# Designing a minibinder against the ferric uptake regulation protein

The binder covers a stretch of the bacterial ferric uptake regulation protein that takes in its N-terminal strand, several helices and the loops between them. The starting design is a 69-residue minibinder.

Target: MKFTLNPVEFFRILRLPVNLKAHFLGKEEKTFIEFLRRTGQKVTRARCLVLEEVYRHHDHFDAEALYQRLEKRRAGVSRATVYRTLSLLDRSGLVRKMDLGEARSLYEHVLGHPHHDHLICVSCGRIFEFEHPGIEEIQNQICAQHGFEMHSHTQQIFGRCRDCRAGRSPAETS

Starting design: MKLEFEEIDDEDAQPGERIHQSELDLPDRTILIWLAVNAEGELTVSVLVLDKDGDAVEFENVPVGKVLQ

Computed backbone of the complex, before any changes:
């Protein structure tokens, strides 16, 4: 069924912004929408909601935690749609599934983010980002010494965070 | 100028959800508008703005509430 509305009245009655903001979306969001259109995928409201949540303010995210946040906000997005949209984001090259063994479906952003090294707590799964220019200098030196052309690199340090270490030694705190 | 809403078969719609879409093509932008009514009768309005190159520049999602009267 089709119907027609006056746009000025529509936005005014619903209290929607008549003068929509320009440039609220980042380059990554623009790239994803272009990817959907270029590959014949539909631009749906649900995919836009997932995309917004992905880029809300995280460098990496757990797929199930992302779904729970959308469900808590009552966004009306199914678990299947979340995983389908993350698959599309991975195909677009905008996110990368992190290979942390048999853990949850963890993803990190690829484009537009500075490289960060990770401390990974093997007990609770928390990820702490760090950055030190001296580390990258050493990596470059090692590559030069071996005549190696570096295309990419990651550094992950696995251990136990402060909170988990305290939990393993209850006699030390209370 | 008129907003024409058409019910769509949205592959990402939840069971019982009905979605109407309007596309407004302007010289310098395209505006996609979704009216989504869930199985409980709650309306949400979503708006996506694309610039002339097809790049998304804004997205808004506004829960309106129960469809009344």
């Amino acid at each position: 069924m089709k119907f027609t509305l006056n746009p000025v009245e529509f936005f005014r009655i619903l209290r929607l912004p008549v003068n929509l903001k320009a440039h609220f979306l980042g380059k990554e969001e623009k790239t994803f929408i272009e990817f959907l259109r270029r590959t014949g995928q539909k631009v749906t409201r649900a995919r836009c909601l997932v995309l917004e949540e992905v880029y809300r303010h995280h460098d990496h995210f757990d797929a199930e935690a992302l779904y729970q946040r959308l469900e808590k906000r009552r966004a009306g997005v199914s678990r299947a749609t979340v995983y389908r949209t993350l698959s599309l984001l991975d195909r677009s090259g905008l996110v990368r599934k992190m290979d942390l063994g048999e853990a949850r479906s963890l993803y990190e952003h690829v484009l537009g983010h500075p490289h960060h090294d990770h401390l990974i707590c093997v007990s609770c799964g928390r990820i702490f980002e760090f950055e030190h220019p001296g580390i990258e200098e050493i990596q470059n030196q090692i590559c030069a010494q071996h005549g190696f052309e570096m295309h990419s690199h990651t550094q992950q340090i696995f251990g136990r965070c402060r909170d988990c270490r305290a939990g393993r030694s209850p006699a030390e705190t209370s | 100028m008129k907003l024409e809403f058409e019910e769509i078969d949205d592959e990402d719609a939840q069971p019982g959800e009905r979605i109407h879409q309007s596309e407004l093509d302007l010289p310098d932008r395209t505006i996609l508008i979704w009216l989504a009514v869930n199985a409980e009768g709650e309306l949400t309005v979503s708006v996506l703005v694309l610039d002339k190159d097809g790049d998304a520049v804004e997205f808004e999602n506004v829960p309106v509430g129960k469809v009344l009267q």

All structures and changes in binding here come from computation, not experiment. Each step mutates the best binder so far, called the reference.

## Step 1

Q: What does Gln14Met+Glu60Met do?

A: It scores above the starting design and becomes the reference. Loop residue Met14 keeps glutamine's contacts with target Gly76 and Ser78 and adds Val77. On strand 5, Met60 rests against target Leu20 and Ala22, where glutamate had no lasting partner. Binder Phe59 also gains a backbone hydrogen bond to target His23. Extra nonpolar contact may help, though neither mutation is tested alone.

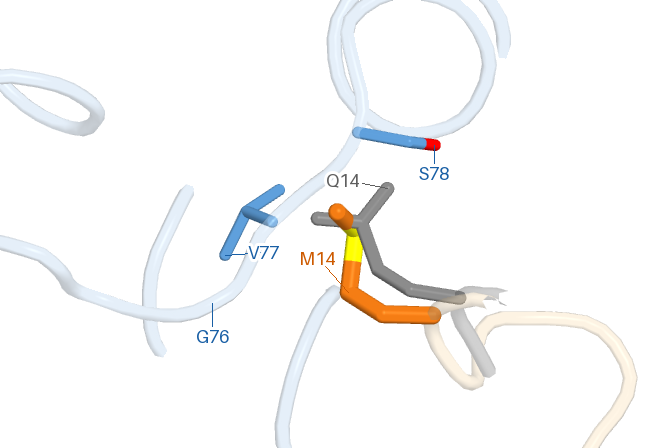
Gln14Met beside target Gly76, Val77 and Ser78, with the old side chain gray, the new one orange and target residues blue. Here and below, any dashes link polar atoms that lie close in one sampled model; the discussion ignores those that don't recur across predictions.

## Step 2

Q: How does Val62Ala, on strand 5, fare?

A: It scores level with the reference, which stays. Valine lies against target Leu16, while the smaller alanine only grazes Leu20, so that packing seems dispensable.

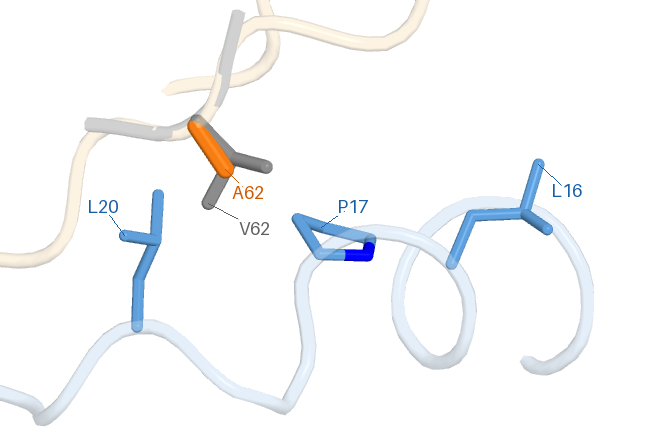
Val62Ala with target Leu16, Pro17 and Leu20.

## Step 3

Q: What about Glu58Ala, on the same strand?

A: This design scores above the reference and replaces it. Glutamate touches target Ala22 and Phe24; alanine keeps only Phe24. No added contact explains the gain, but removing a charge from beside nonpolar residues may be favorable.

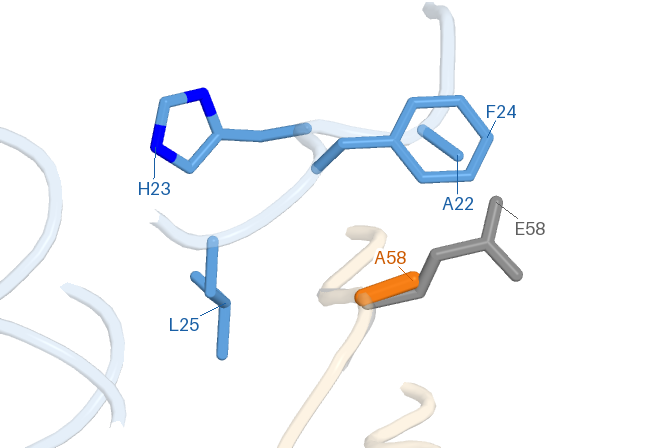
Glu58Ala with target Ala22, His23, Phe24 and Leu25.

## Step 4

Q: What follows from Glu11Asn+Pro63Ala?

A: The pair scores below the reference and is dropped. Neutral asparagine gives up the binder loop's salt bridge from position 11 to target Arg47 and just brushes Arg84. Position 63 has no steady partner either way, so the lost bridge is the likelier cause.

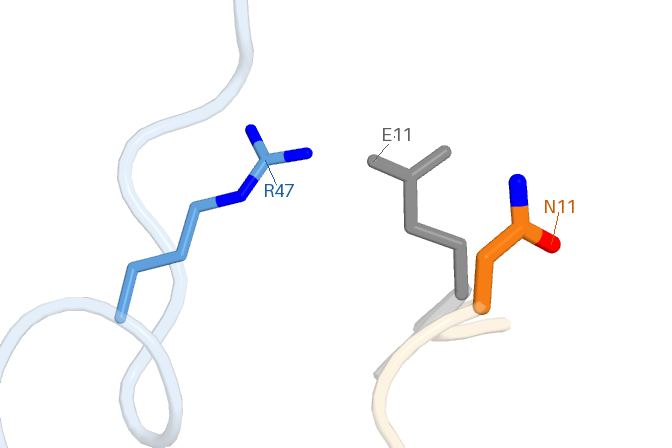
Glu11Asn with target Arg47.

## Step 5

Q: How does Asp10Ser, in the same loop, compare?

A: It falls far below the reference. Serine loses aspartate's contact with target Thr44, and binder Asp12 stops packing there too. Asp10 may position the loop, and its negative charge may suit the target's nearby arginines.

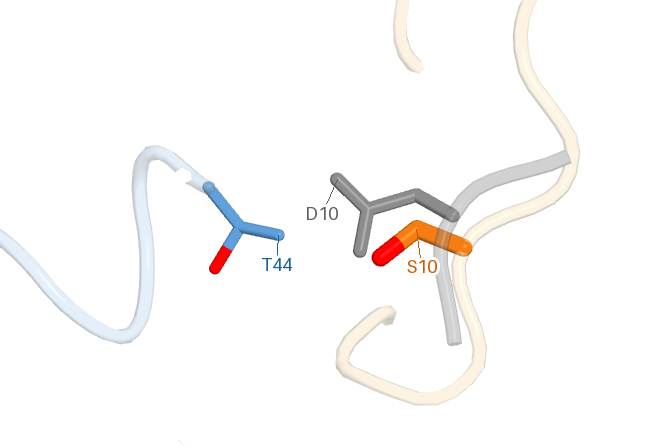
Asp10Ser with target Thr44.

## Step 6

Q: What happens with Ser46Ala+Ala58Gln?

A: The score is about unchanged, and the reference stands. On strand 4, Ala46 replaces a hydrogen bond to target Arg45 with packing, while binder Asn61 gains a hydrogen bond to that arginine, perhaps compensating. Gln58 leaves target Phe24 and only skims the surrounding loop.

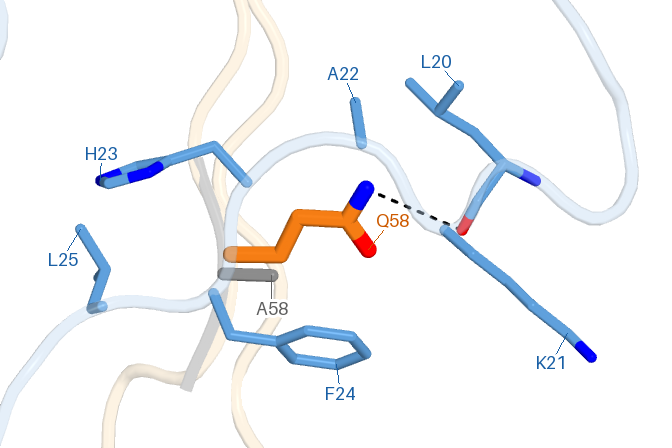
Ala58Gln with target residues Leu20 through Leu25.

## Step 7

Q: Where does Glu17Asp+Leu43Val land?

A: It scores below the reference. Loop residue Asp17 keeps the charge but loses the salt bridge to target Arg45, probably because it is one carbon shorter. Val43, on strand 4, also loses a faint contact with target Ile13, so the cost cannot be assigned to one mutation.

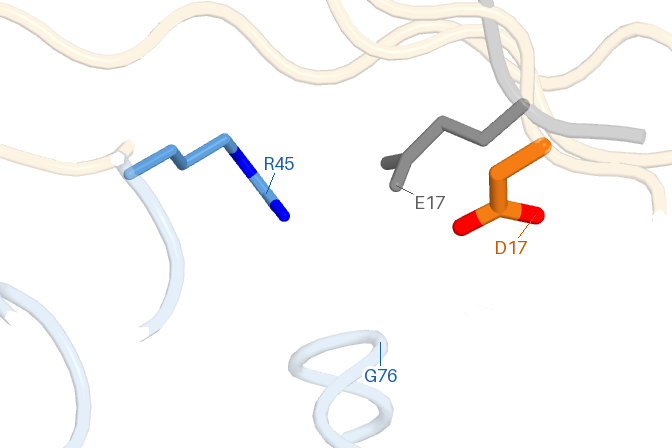
Glu17Asp with target Arg45 and Gly76.

## Step 8

Q: What does Val62Ala do now that Ala58 is present?

A: Again it scores about even and is not kept. Here valine contacts target Leu14, and alanine only brushes Leu20. Valine's shifting partners suggest a loosely fitted position.

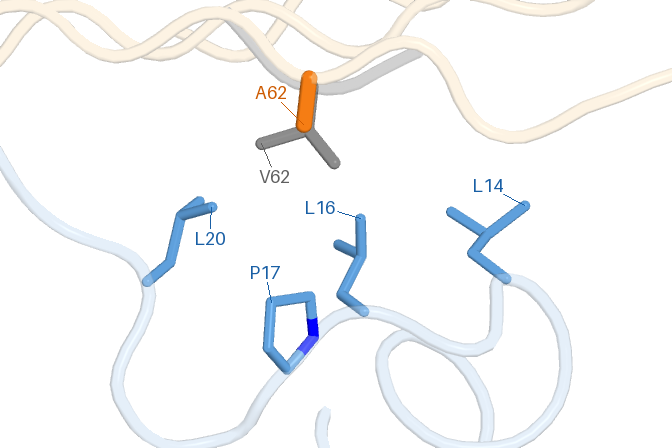
Val62Ala with target Leu14, Leu16, Pro17 and Leu20.

## Step 9

Q: How does Phe59Met, on strand 5, turn out?

A: The design scores far below the reference. Phenylalanine sits against target Cys48 and Leu49. Methionine keeps Cys48 and the backbone hydrogen bond to His23, but trades Leu49 for packing with His23, Leu25, Leu51 and Glu52. A rigid, flat ring probably fills this site better than a flexible chain, however many neighbors that chain reaches.

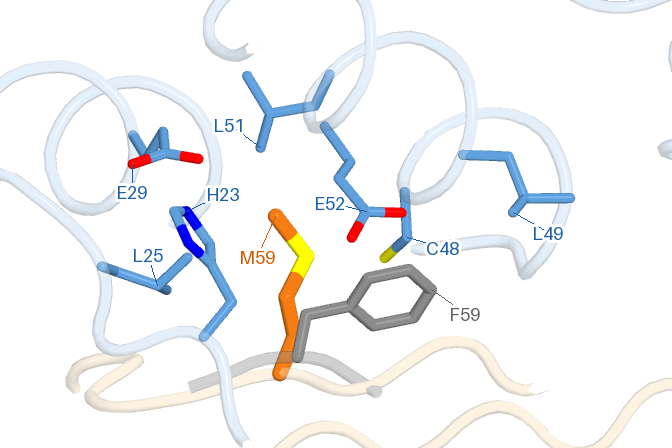
Phe59Met with target residues including His23, Cys48, Leu49 and Glu52.

## Step 10

Q: What is the effect of Leu3His+Asp12Asn?

A: Together they score far below the reference. Asn12 still hydrogen-bonds to target Thr44 but, being uncharged, loses the salt bridges to Arg47 and Arg84. On strand 1, the more polar His3 loses leucine's packing with target Phe10. Backbone bonds from binder Glu7 to target Met1 and binder Val57 to target Leu25 also disappear. Either mutation could be responsible.

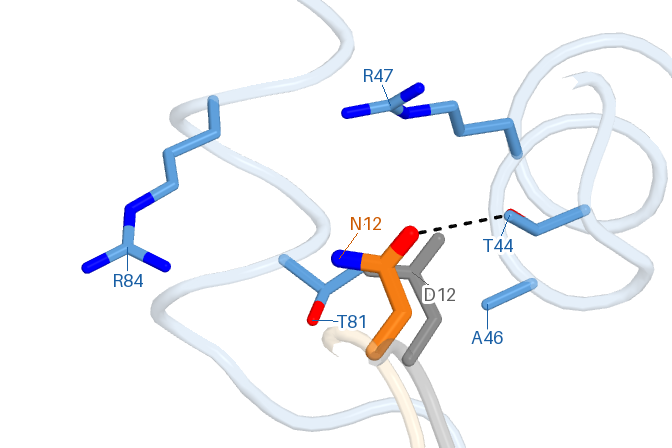
Asp12Asn with target Thr44, Ala46, Arg47, Thr81 and Arg84.

## Step 11

Q: What comes of Met14Phe+Phe59Tyr?

A: It scores far below the reference, with no reliable placement on the target, so the new contacts are unknown. A ring may not fit where Met14 follows the target's Gly76 loop, or tyrosine's hydroxyl may be unwelcome near target Cys48 and Leu49.

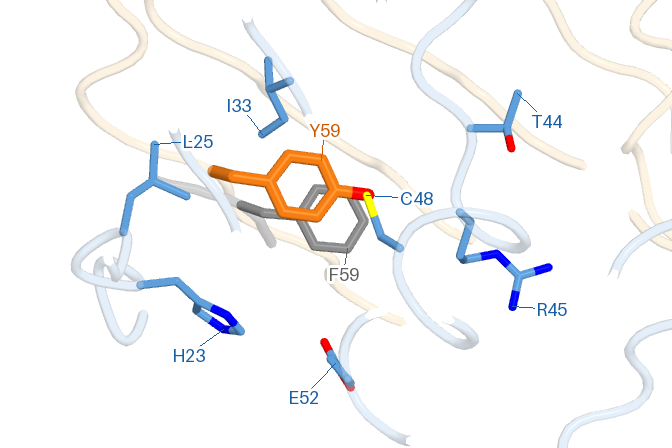
Phe59Tyr with target residues including His23, Leu25, Cys48 and Glu52.

## Step 12

Q: And Glu11Arg+Leu48Phe?

A: This pair scores far below the reference, and its binding position is also too uncertain to read. Arg11 puts a positive charge where glutamate paired with target Arg47, which could repel it. On strand 4, Phe48 might crowd target Ile33, which leucine touches.

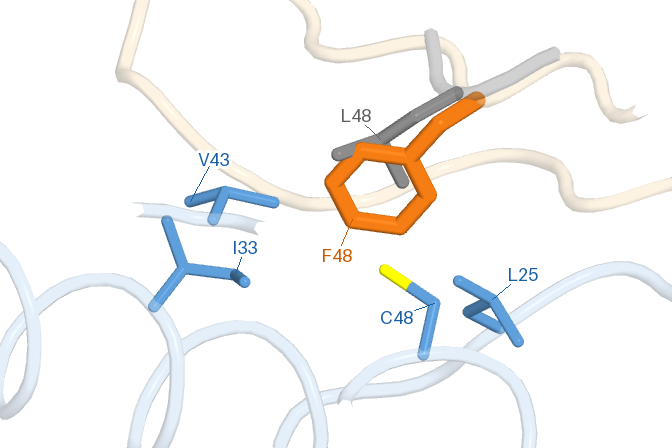
Leu48Phe with target Leu25, Ile33, Val43 and Cys48.

## Step 13

Q: How does Glu7Val+Ala58Leu perform?

A: It scores on a par with the reference and is set aside. On strand 1, Val7 keeps the hydrogen bond to target Met1, which uses only backbone atoms. Leu58 contacts target Ala22 instead of Phe24. As with glutamine, a larger uncharged side chain shows no clear benefit here.

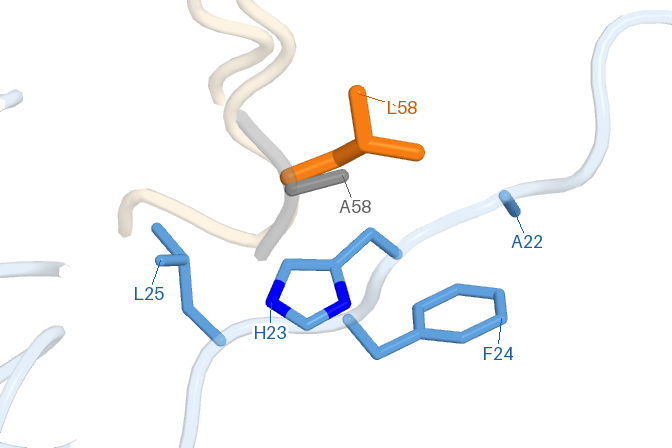
Ala58Leu with target Ala22, His23, Phe24 and Leu25.

## Step 14

Q: What does Glu11Ala+Leu35Met bring?

A: The result is a score below the reference. Ala11 cannot form the salt bridge to target Arg47, while Met35, on strand 3, keeps target Phe3 and adds Leu5. Every design replacing Glu11 has lost ground, which points to its charge, although each carries a second mutation.

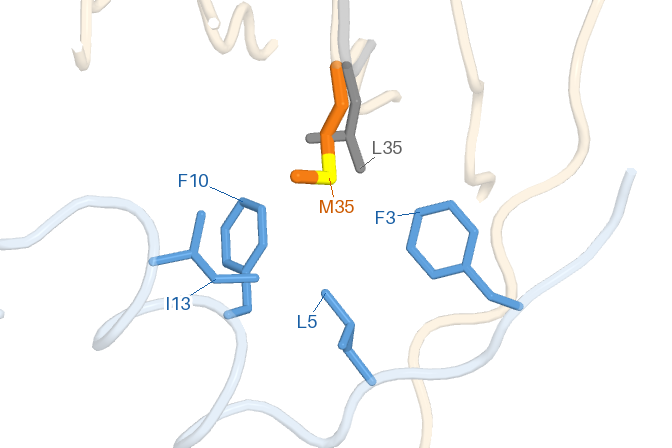
Leu35Met with target Phe3, Leu5, Phe10 and Ile13.

## Step 15

Q: How does Leu50Phe+Asn61His compare?

A: It scores above the reference and takes its place. On strand 4, Phe50 reaches target Ile33 and Arg37, where leucine had no steady contact. His61 rests on target Leu49 as asparagine did, and binder Ser46 loses its hydrogen bond to target Arg45. The phenyl ring's new packing is the likelier source of the gain, but it is not tested separately.

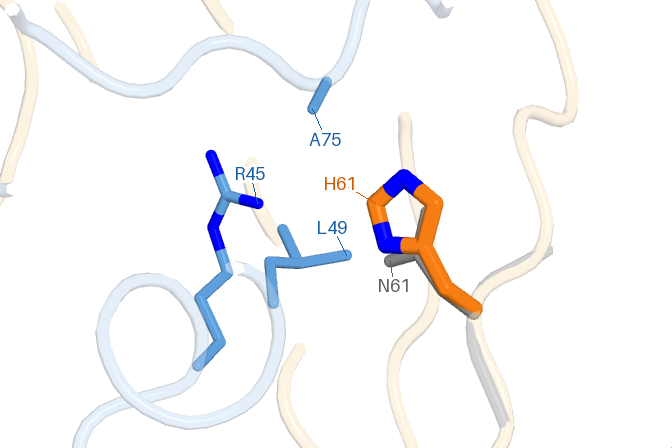
Asn61His with target Arg45, Leu49 and Ala75.

## The best design

The best design carries Gln14Met+Leu50Phe+Glu58Ala+Glu60Met+Asn61His. It scores far above the start, and its interface is predicted with confidence.

Final design: MKLEFEEIDDEDAMPGERIHQSELDLPDRTILIWLAVNAEGELTVSVLVFDKDGDAVAFMHVPVGKVLQ

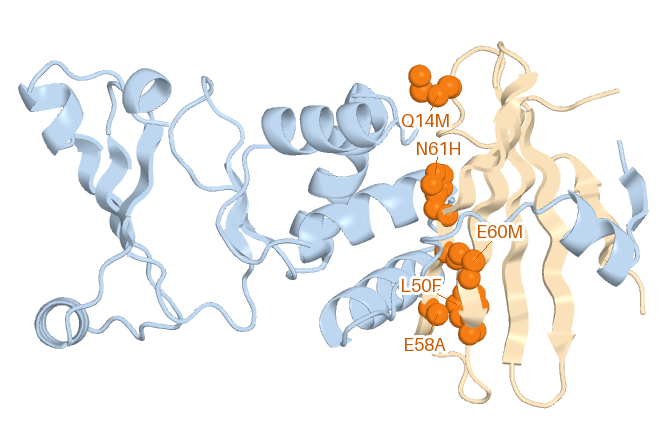
The whole final complex, with the target pale blue, the binder pale orange and side chains that differ from the start as orange spheres.

## What this target wants

The predictions favor an acidic binder loop: Asp10 against target Thr44, Glu11 and Asp12 paired with target Arg47, Asp12 also with Arg84, and a full-length Glu17 reaching target Arg45. Backbone hydrogen bonds hold binder strand 1 along the target's N-terminal strand, with binder Leu3 on target Phe10, and hold strand 5 along target His23 and Leu25.

They also favor phenylalanine at binder position 59, against target Cys48 and Leu49, and an uncharged residue at 58, where alanine suffices. Binder Met14, Met60 and Phe50 add packing, though each arrives in a pair. Position 62 accepts valine or alanine.

The changes to avoid, by these predictions, are removing, shortening or reversing the loop's acids and replacing Phe59. Histidine at binder position 3 and phenylalanine at 14 or 48 deserve caution, though their individual effects are unresolved.